Scientist: The target is a site-specific integrase from Bacillota: MRTRIYRVQLFIDYLDDYGITSLSSLTAQHLSEYTRTIAGYHKKSISAILTTLRSFLRFLYLNGYHEKDNR

The starting minibinder is: MLEEAREILRVFIRELRRGNKARAAEAAYRAAREVARRTGNPEAVFLARQLLRVVFPAFEGGDFSEEDKEEALRLAERLERLLQ

The two are predicted to dock like this:
């Protein structure tokens, strides 16, 4: 749980630094670009991070952020 | 000096009370980020992390009980007061 919260926090920090100020404007391309920034991590860690982020993006989509959700 | 974090916490409280879970989740994460960036106060950092711990399971897994909502609101209000 604490690790999953931290993974989402880091992704949001990345988006803020990248200039994305609203999660409603997220696309699959943003997730793909973030994946490139973590490409140096161990493959199992990358997989776990992406699983967490996809679950969070699914939550946003199901609760009203659906217009740009390209999971 | 922490006014942005306080404004975001007010957004969180408002959106959670209105039932706008996605906007509340975004506000919670952005508020915790502002607290972590802007203060060395360990109580503020701790409260922000506790807020995320209360809200994250509801946002990941679905159901969000009235008890969870009230705890999240209490934590957010306490954190806002601490940042004054």
């Amino acid at each position: 749980m604490r690790t999953r919260i931290y993974r989402v926090q880091l992704f949001i920090d990345y988006l803020d630094d990248y200039g994305i100020t609203s999660l409603s404007s997220l696309t699959a391309q943003h997730l793909s670009e973030y994946t490139r920034t973590i490409a140096g991590y161990h493959k199992k860690s990358i997989s776990a991070i992406l699983t967490t982020l996809r679950s969070f993006l699914r939550f946003l989509y199901l609760n009203g952020y659906h217009e740009k959700d390209n999971r | 000096m922490l006014e942005e974090a306080r404004e975001i916490l007010r957004v969180f409280i408002r959106e959670l009370r209105r039932g706008n879970k996605a906007r509340a989740a975004e506000a919670a994460y952005r508020a915790a980020r502002e607290v972590a960036r802007r203060t060395g106060n360990p109580e503020a950092v701790f409260l922000a992390r506790q807020l995320l711990r209360v809200v994250f399971p509801a946002f990941e897994g679905g159901d969000f009980s009235e008890e969870d909502k009230e705890e999240a609101l209490r934590l957010a209000e306490r954190l806002e007061r601490l940042l004054q």

All structures and binding effects here are computed rather than measured, so however plausible, they remain predictions.

How does a candidate with glutamate in place of the binder's Ala22 rank against the starting design?

Colleague: Below it in predicted binding. The position is in helix 2, but neither version has a reliable placement on the target, so contacts cannot explain the drop.

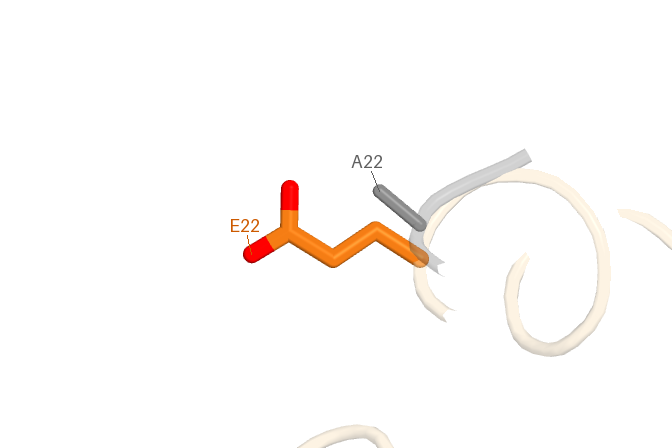
Glutamate (orange) in place of Ala22 (gray), with the old binder laid onto the new pose and no target residue (blue in other close-ups) near enough to draw. The close-ups each come from a single predicted structure, whose polar contacts are dashed; the text goes by what most predictions agree on, which may be fewer bonds.

Scientist: With aspartate in place of Glu26, histidine in place of Arg30 and glutamine in place of Glu60, does the binder become less sticky?

Colleague: Yes, it is predicted to be less sticky. The first two mutations are in helix 2 and the third in helix 3. The pose stays uncertain, and none can be blamed individually.

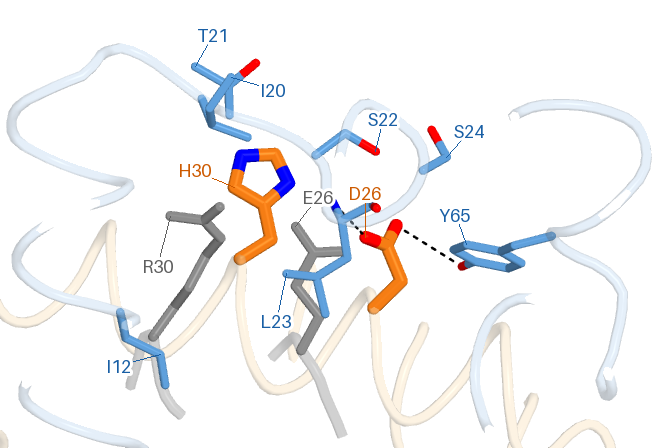
Aspartate in place of Glu26 and histidine in place of Arg30, with target Ile12, Ile20 through Ser24, and Tyr65.

Scientist: How would tryptophan in place of the binder's Phe56 change the interaction?

Colleague: It would be expected to weaken it. A larger aromatic ring at this helix 3 position still leaves the binder without a settled pose.

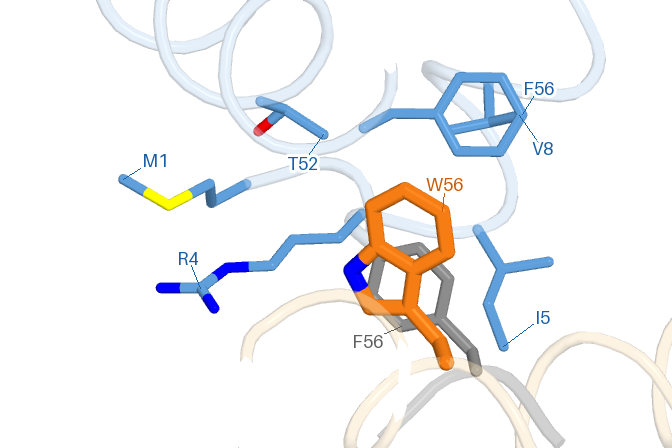
Tryptophan in place of binder Phe56, with target residues including Arg4, Ile5 and Val8.

Scientist: Suppose the binder has tyrosine in place of Phe59. What happens?

Colleague: Predicted binding weakens. This adds a hydroxyl to a ring in helix 3, but the docking is too uncertain to say why that hurts.

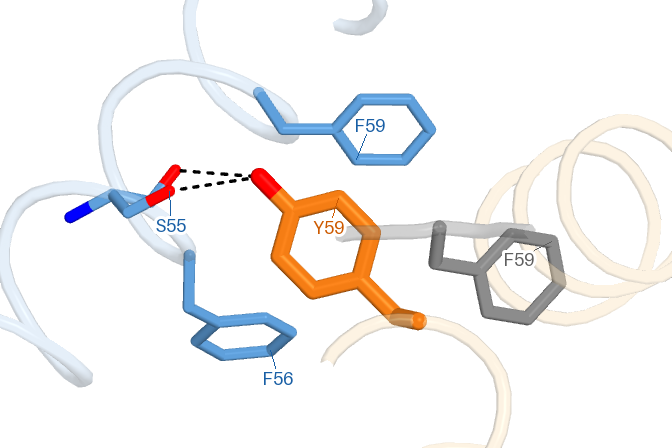
Tyrosine in place of binder Phe59, with target Ser55, Phe56 and Phe59.

Scientist: Does binding rise with methionine in place of the binder's Arg23?

Colleague: No, it is predicted to fall. Helix 2 loses a positive charge, with no dependable contacts to interpret.

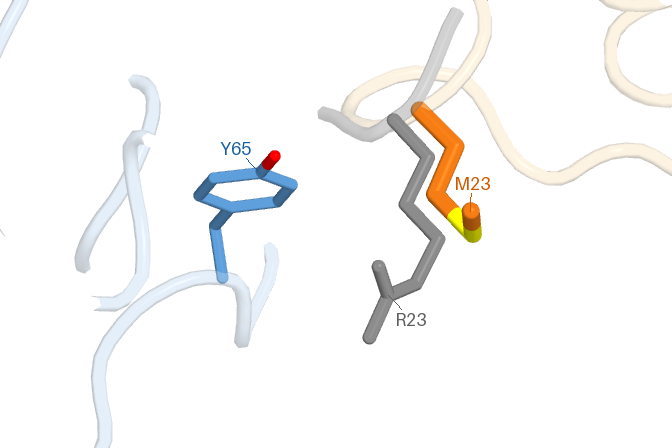
Methionine in place of Arg23, with target Tyr65.

Scientist: Would arginine in place of Tyr29, leucine in place of Pro57 and alanine in place of Phe59 compromise the binder's hold?

Colleague: Yes, the modelled hold loosens. Helices 2 and 3 each lose an aromatic ring, but the pose is unresolved and so is the cause. The starting sequence remains the best design so far.

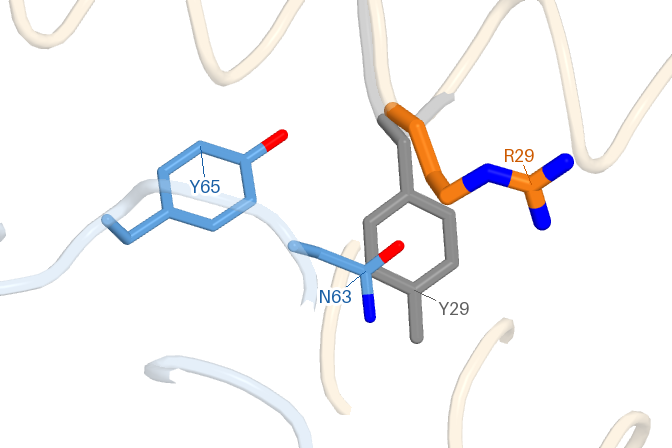
Arginine in place of Tyr29, with target Asn63 and Tyr65 and the old binder laid onto the new pose.

Scientist: Where does a candidate with leucine in place of the binder's Ala25 rank?

Colleague: Above the start in predicted binding. The binder now takes a defined position, with Leu25 in helix 2 against the target's Phe59. The longer hydrophobic side chain probably provides an anchor that alanine is too short to offer. Leu25 is carried forward.

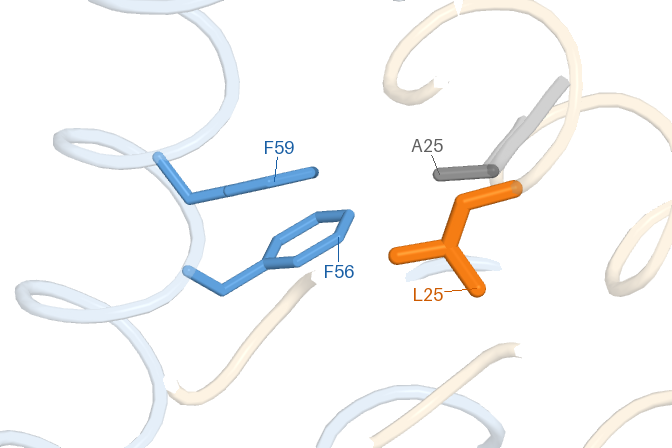
Leucine in place of Ala25, with target Phe56 and Phe59.

Scientist: Is that binder less sticky with phenylalanine in place of Glu26?

Colleague: No, it is predicted to be stickier. Glutamate touches the target's Leu23 and hydrogen-bonds to that residue's backbone and to target Tyr65. Phenylalanine gives up those bonds but lies against target Ile12, Thr21, Ser22 and Leu23. Covering this partly hydrophobic patch seems worth more than the polar bonds, and Phe26 is kept.

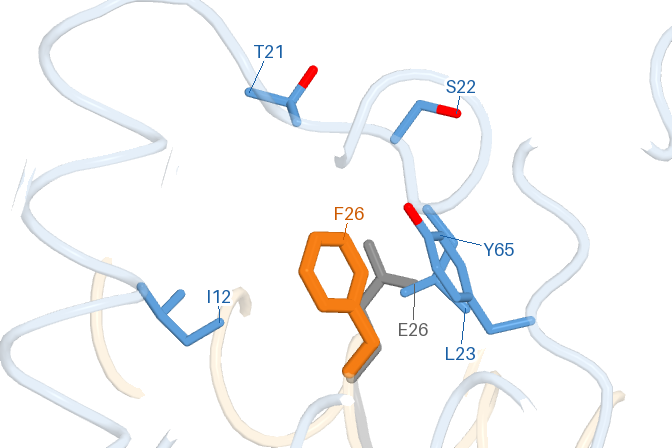
Phenylalanine in place of Glu26, with target Ile12, Thr21, Ser22, Leu23 and Tyr65.

Scientist: What would aspartate in place of the binder's Arg33 do to the interaction?

Colleague: It would weaken it greatly, by prediction. From helix 2, Arg33 forms salt bridges with the target's Asp13, Asp16 and Asp17. Aspartate presumably turns that attraction into repulsion, and the binder loses its defined pose.

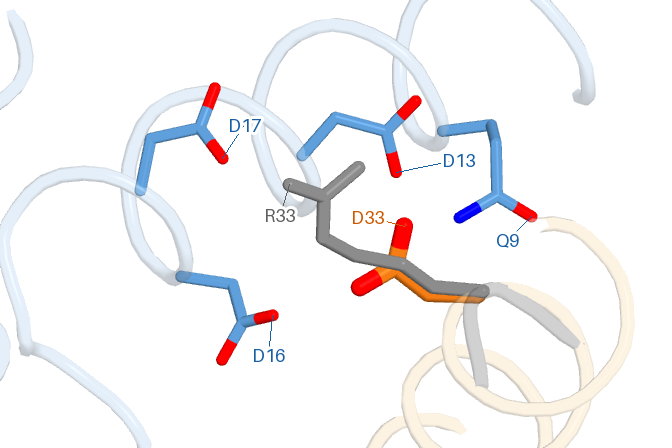
Aspartate in place of Arg33, laid onto the earlier pose, with target Gln9, Asp13, Asp16 and Asp17.

Scientist: Suppose the binder takes lysine in place of Arg30, alanine in place of Arg33 and leucine in place of Phe56. What follows?

Colleague: Computed binding drops sharply, and no reliable pose remains. Beforehand, Arg30 rests on target Thr21, Arg33 pairs with the target's aspartates, and binder Phe56 meets target Met1, Arg4 and Ile5. Losing the salt bridges is a plausible cause, but this candidate doesn't isolate it.

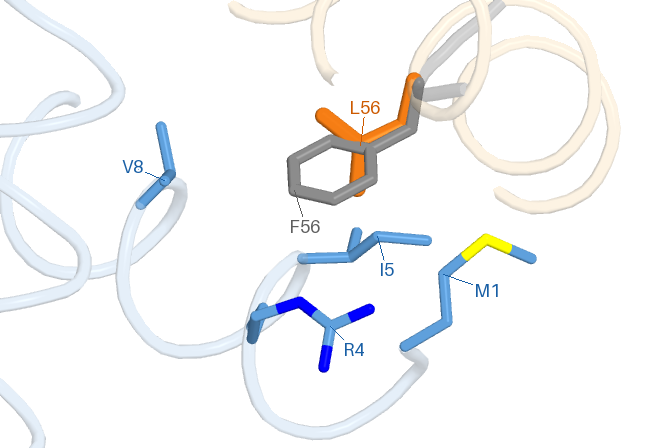
Leucine in place of binder Phe56, laid onto the earlier pose, with target Met1, Arg4, Ile5 and Val8.

Scientist: Does binding increase with isoleucine in place of the binder's Ala22?

Colleague: No, it is predicted to fall steeply. Alanine nestles against the target's Leu60 and Asn63, whereas with isoleucine the placement becomes uncertain. Since glutamate also fares worse here, there may be room only for a small side chain.

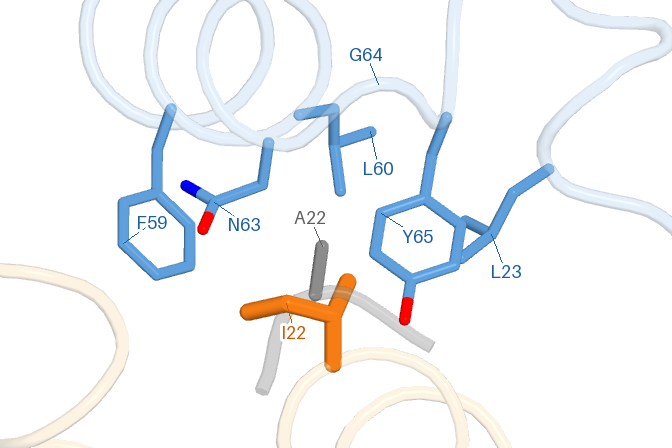
Isoleucine in place of Ala22, with target residues including Phe59, Leu60 and Asn63.

Scientist: Would lysine in place of Arg30, on its own, compromise the binder's hold?

Colleague: Yes, the expected hold is weaker. Arginine sits against target Thr21, while lysine only grazes target Ile12 and Thr21. A new contact between binder Ala22 and target Phe59 doesn't compensate. The charge is unchanged, so arginine's reach and flat end probably matter.

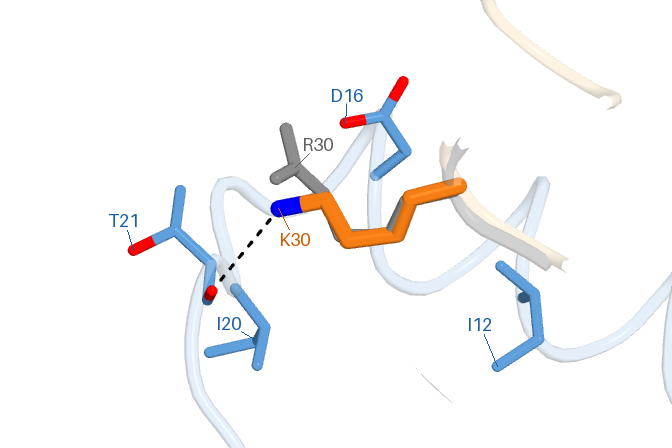
Lysine in place of Arg30, with target Ile12, Asp16, Ile20 and Thr21.

Scientist: How does a binder with tyrosine in place of Arg30, asparagine in place of Ala32 and tyrosine in place of Glu60 rank?

Colleague: Far below the best design so far in predicted binding. It gives up Arg30's contact with target Thr21, Ala32's faint touch on target Gln9 and Glu60's salt bridge to target Arg4. No trustworthy pose emerges, and the mutations' effects can't be separated.

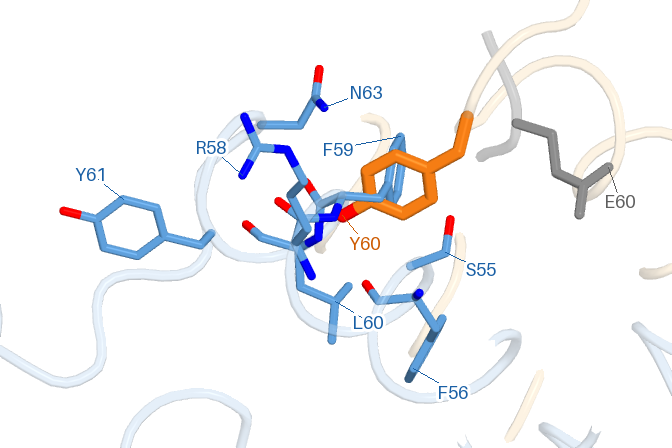
Tyrosine in place of Glu60, laid onto the earlier pose, with target residues including Ser55, Phe56 and Phe59.

Scientist: With phenylalanine in place of Tyr29, does the binder become less sticky?

Colleague: No, it is modelled as stickier. Either ring reaches from helix 2 to the target's Ile5, Val8, Gln9 and Ile12, and the binder's backbone keeps its hydrogen bond to Gln9. Tyrosine's bond to the backbone of target Ile5 is lost, but it may not repay the cost of burying a hydroxyl among mostly nonpolar neighbours. Phe29 joins Leu25 and Phe26.

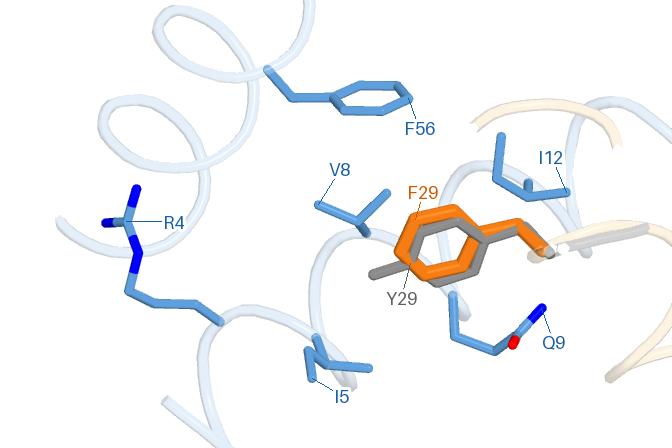
Phenylalanine in place of Tyr29, with target residues including Ile5, Val8, Gln9 and Ile12.

Scientist: How would tyrosine in place of Phe56, aspartate in place of Pro57 and leucine in place of Glu60 change the binder's interaction?

Colleague: They would be expected to strengthen it. Tyr56 keeps contact with target Arg4 and Ile5 but loses Met1 and Val8. Asp57 brushes target Ile5, where proline has no steady partner. Leu60 trades the salt bridge with target Arg4 for contact with target Phe59, and binder Arg53 now meets target Ile5. Hydrophobic packing may help, as may removing a proline from helix 3, but no mutation can take sole credit. All three are kept.

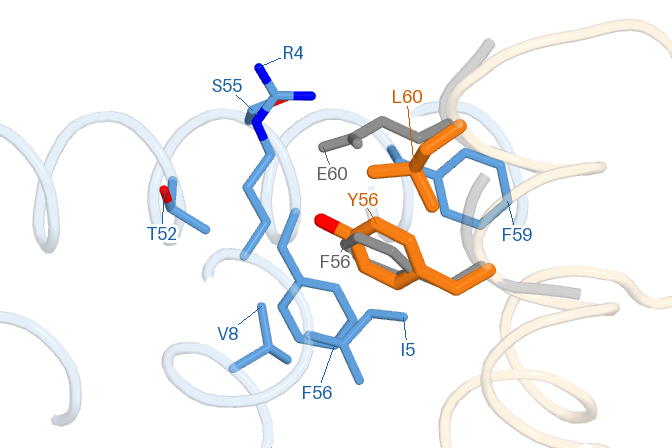
Tyrosine in place of binder Phe56 and leucine in place of Glu60, with target residues including Arg4, Ile5 and Phe59.

Scientist: Suppose leucine goes in place of the binder's Phe29. What happens to binding?

Colleague: It is predicted to weaken greatly. Leucine still reaches the target's Val8, Gln9, Ile12 and Phe56, but both it and binder Arg53 lose target Ile5. New contacts from binder Leu52 to target Gln9 and binder Tyr56 to target Val8 don't make up for it. The site seems to need a broad ring as well as hydrophobicity.

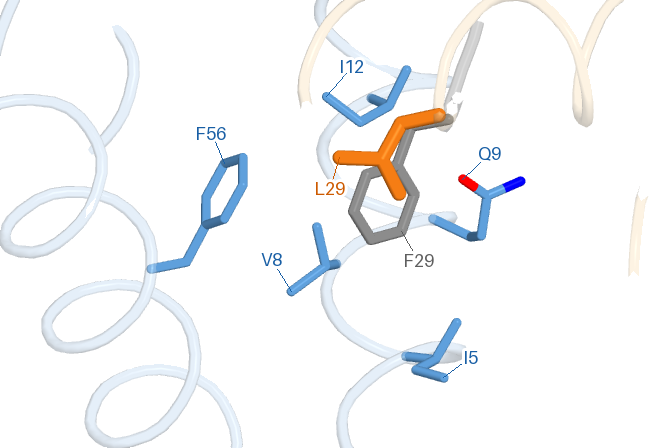
Leucine in place of Phe29, with target Ile5, Val8, Gln9, Ile12 and Phe56.

Scientist: Does binding rise with methionine in place of the binder's Asp57?

Colleague: No, predicted binding stays about flat. Aspartate only skims target Ile5 and methionine makes no lasting contact, suggesting that neither side chain contributes much. Asp57 stays.

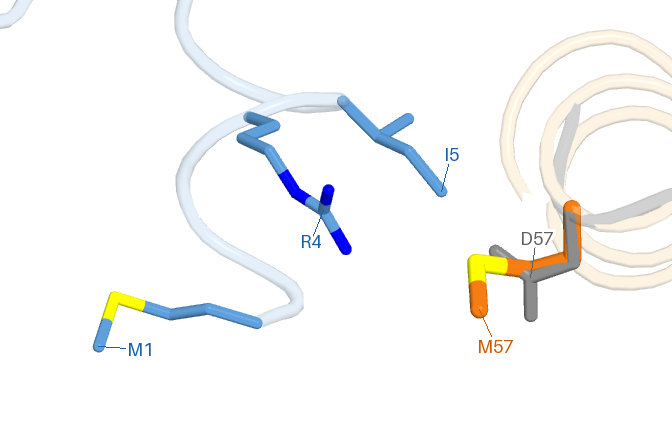
Methionine in place of Asp57, with target Met1, Arg4 and Ile5.

Scientist: Which design is best overall?

Colleague: The one carrying Leu25, Phe26, Phe29, Tyr56, Asp57 and Leu60. It has a confidently modelled interface and is predicted to bind far better than the start: MLEEAREILRVFIRELRRGNKARALFAAFRAAREVARRTGNPEAVFLARQLLRVVYDAFLGGDFSEEDKEEALRLAERLERLLQ

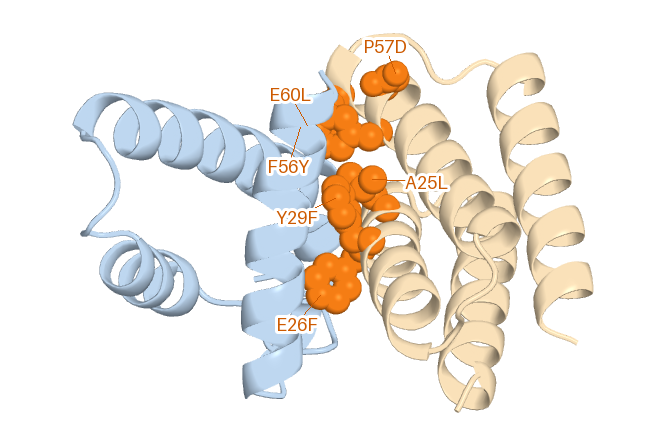
The final complex, with the target pale blue, the binder pale orange and side chains that differ from the start as orange spheres.

Scientist: What does this target want from a binder?

Colleague: The predictions favor a hydrophobic face on helix 2: leucine at 25 against target Phe56 and Phe59, phenylalanine at 26 against target Ile12 and Leu23, and phenylalanine at 29 among target Ile5, Val8 and Ile12. Alongside it, they favor Arg33 for the target's aspartate cluster, Arg30 for target Thr21 and a small alanine at 22. On helix 3, binder Leu52, Arg53 and Tyr56 gather around target Ile5, while binder Phe59 and Leu60 meet target Phe59.

They argue against bulk at binder position 22, a negative charge at 33, lysine at 30, and either leucine or tyrosine at 29. Position 57 accepts aspartate and methionine about equally.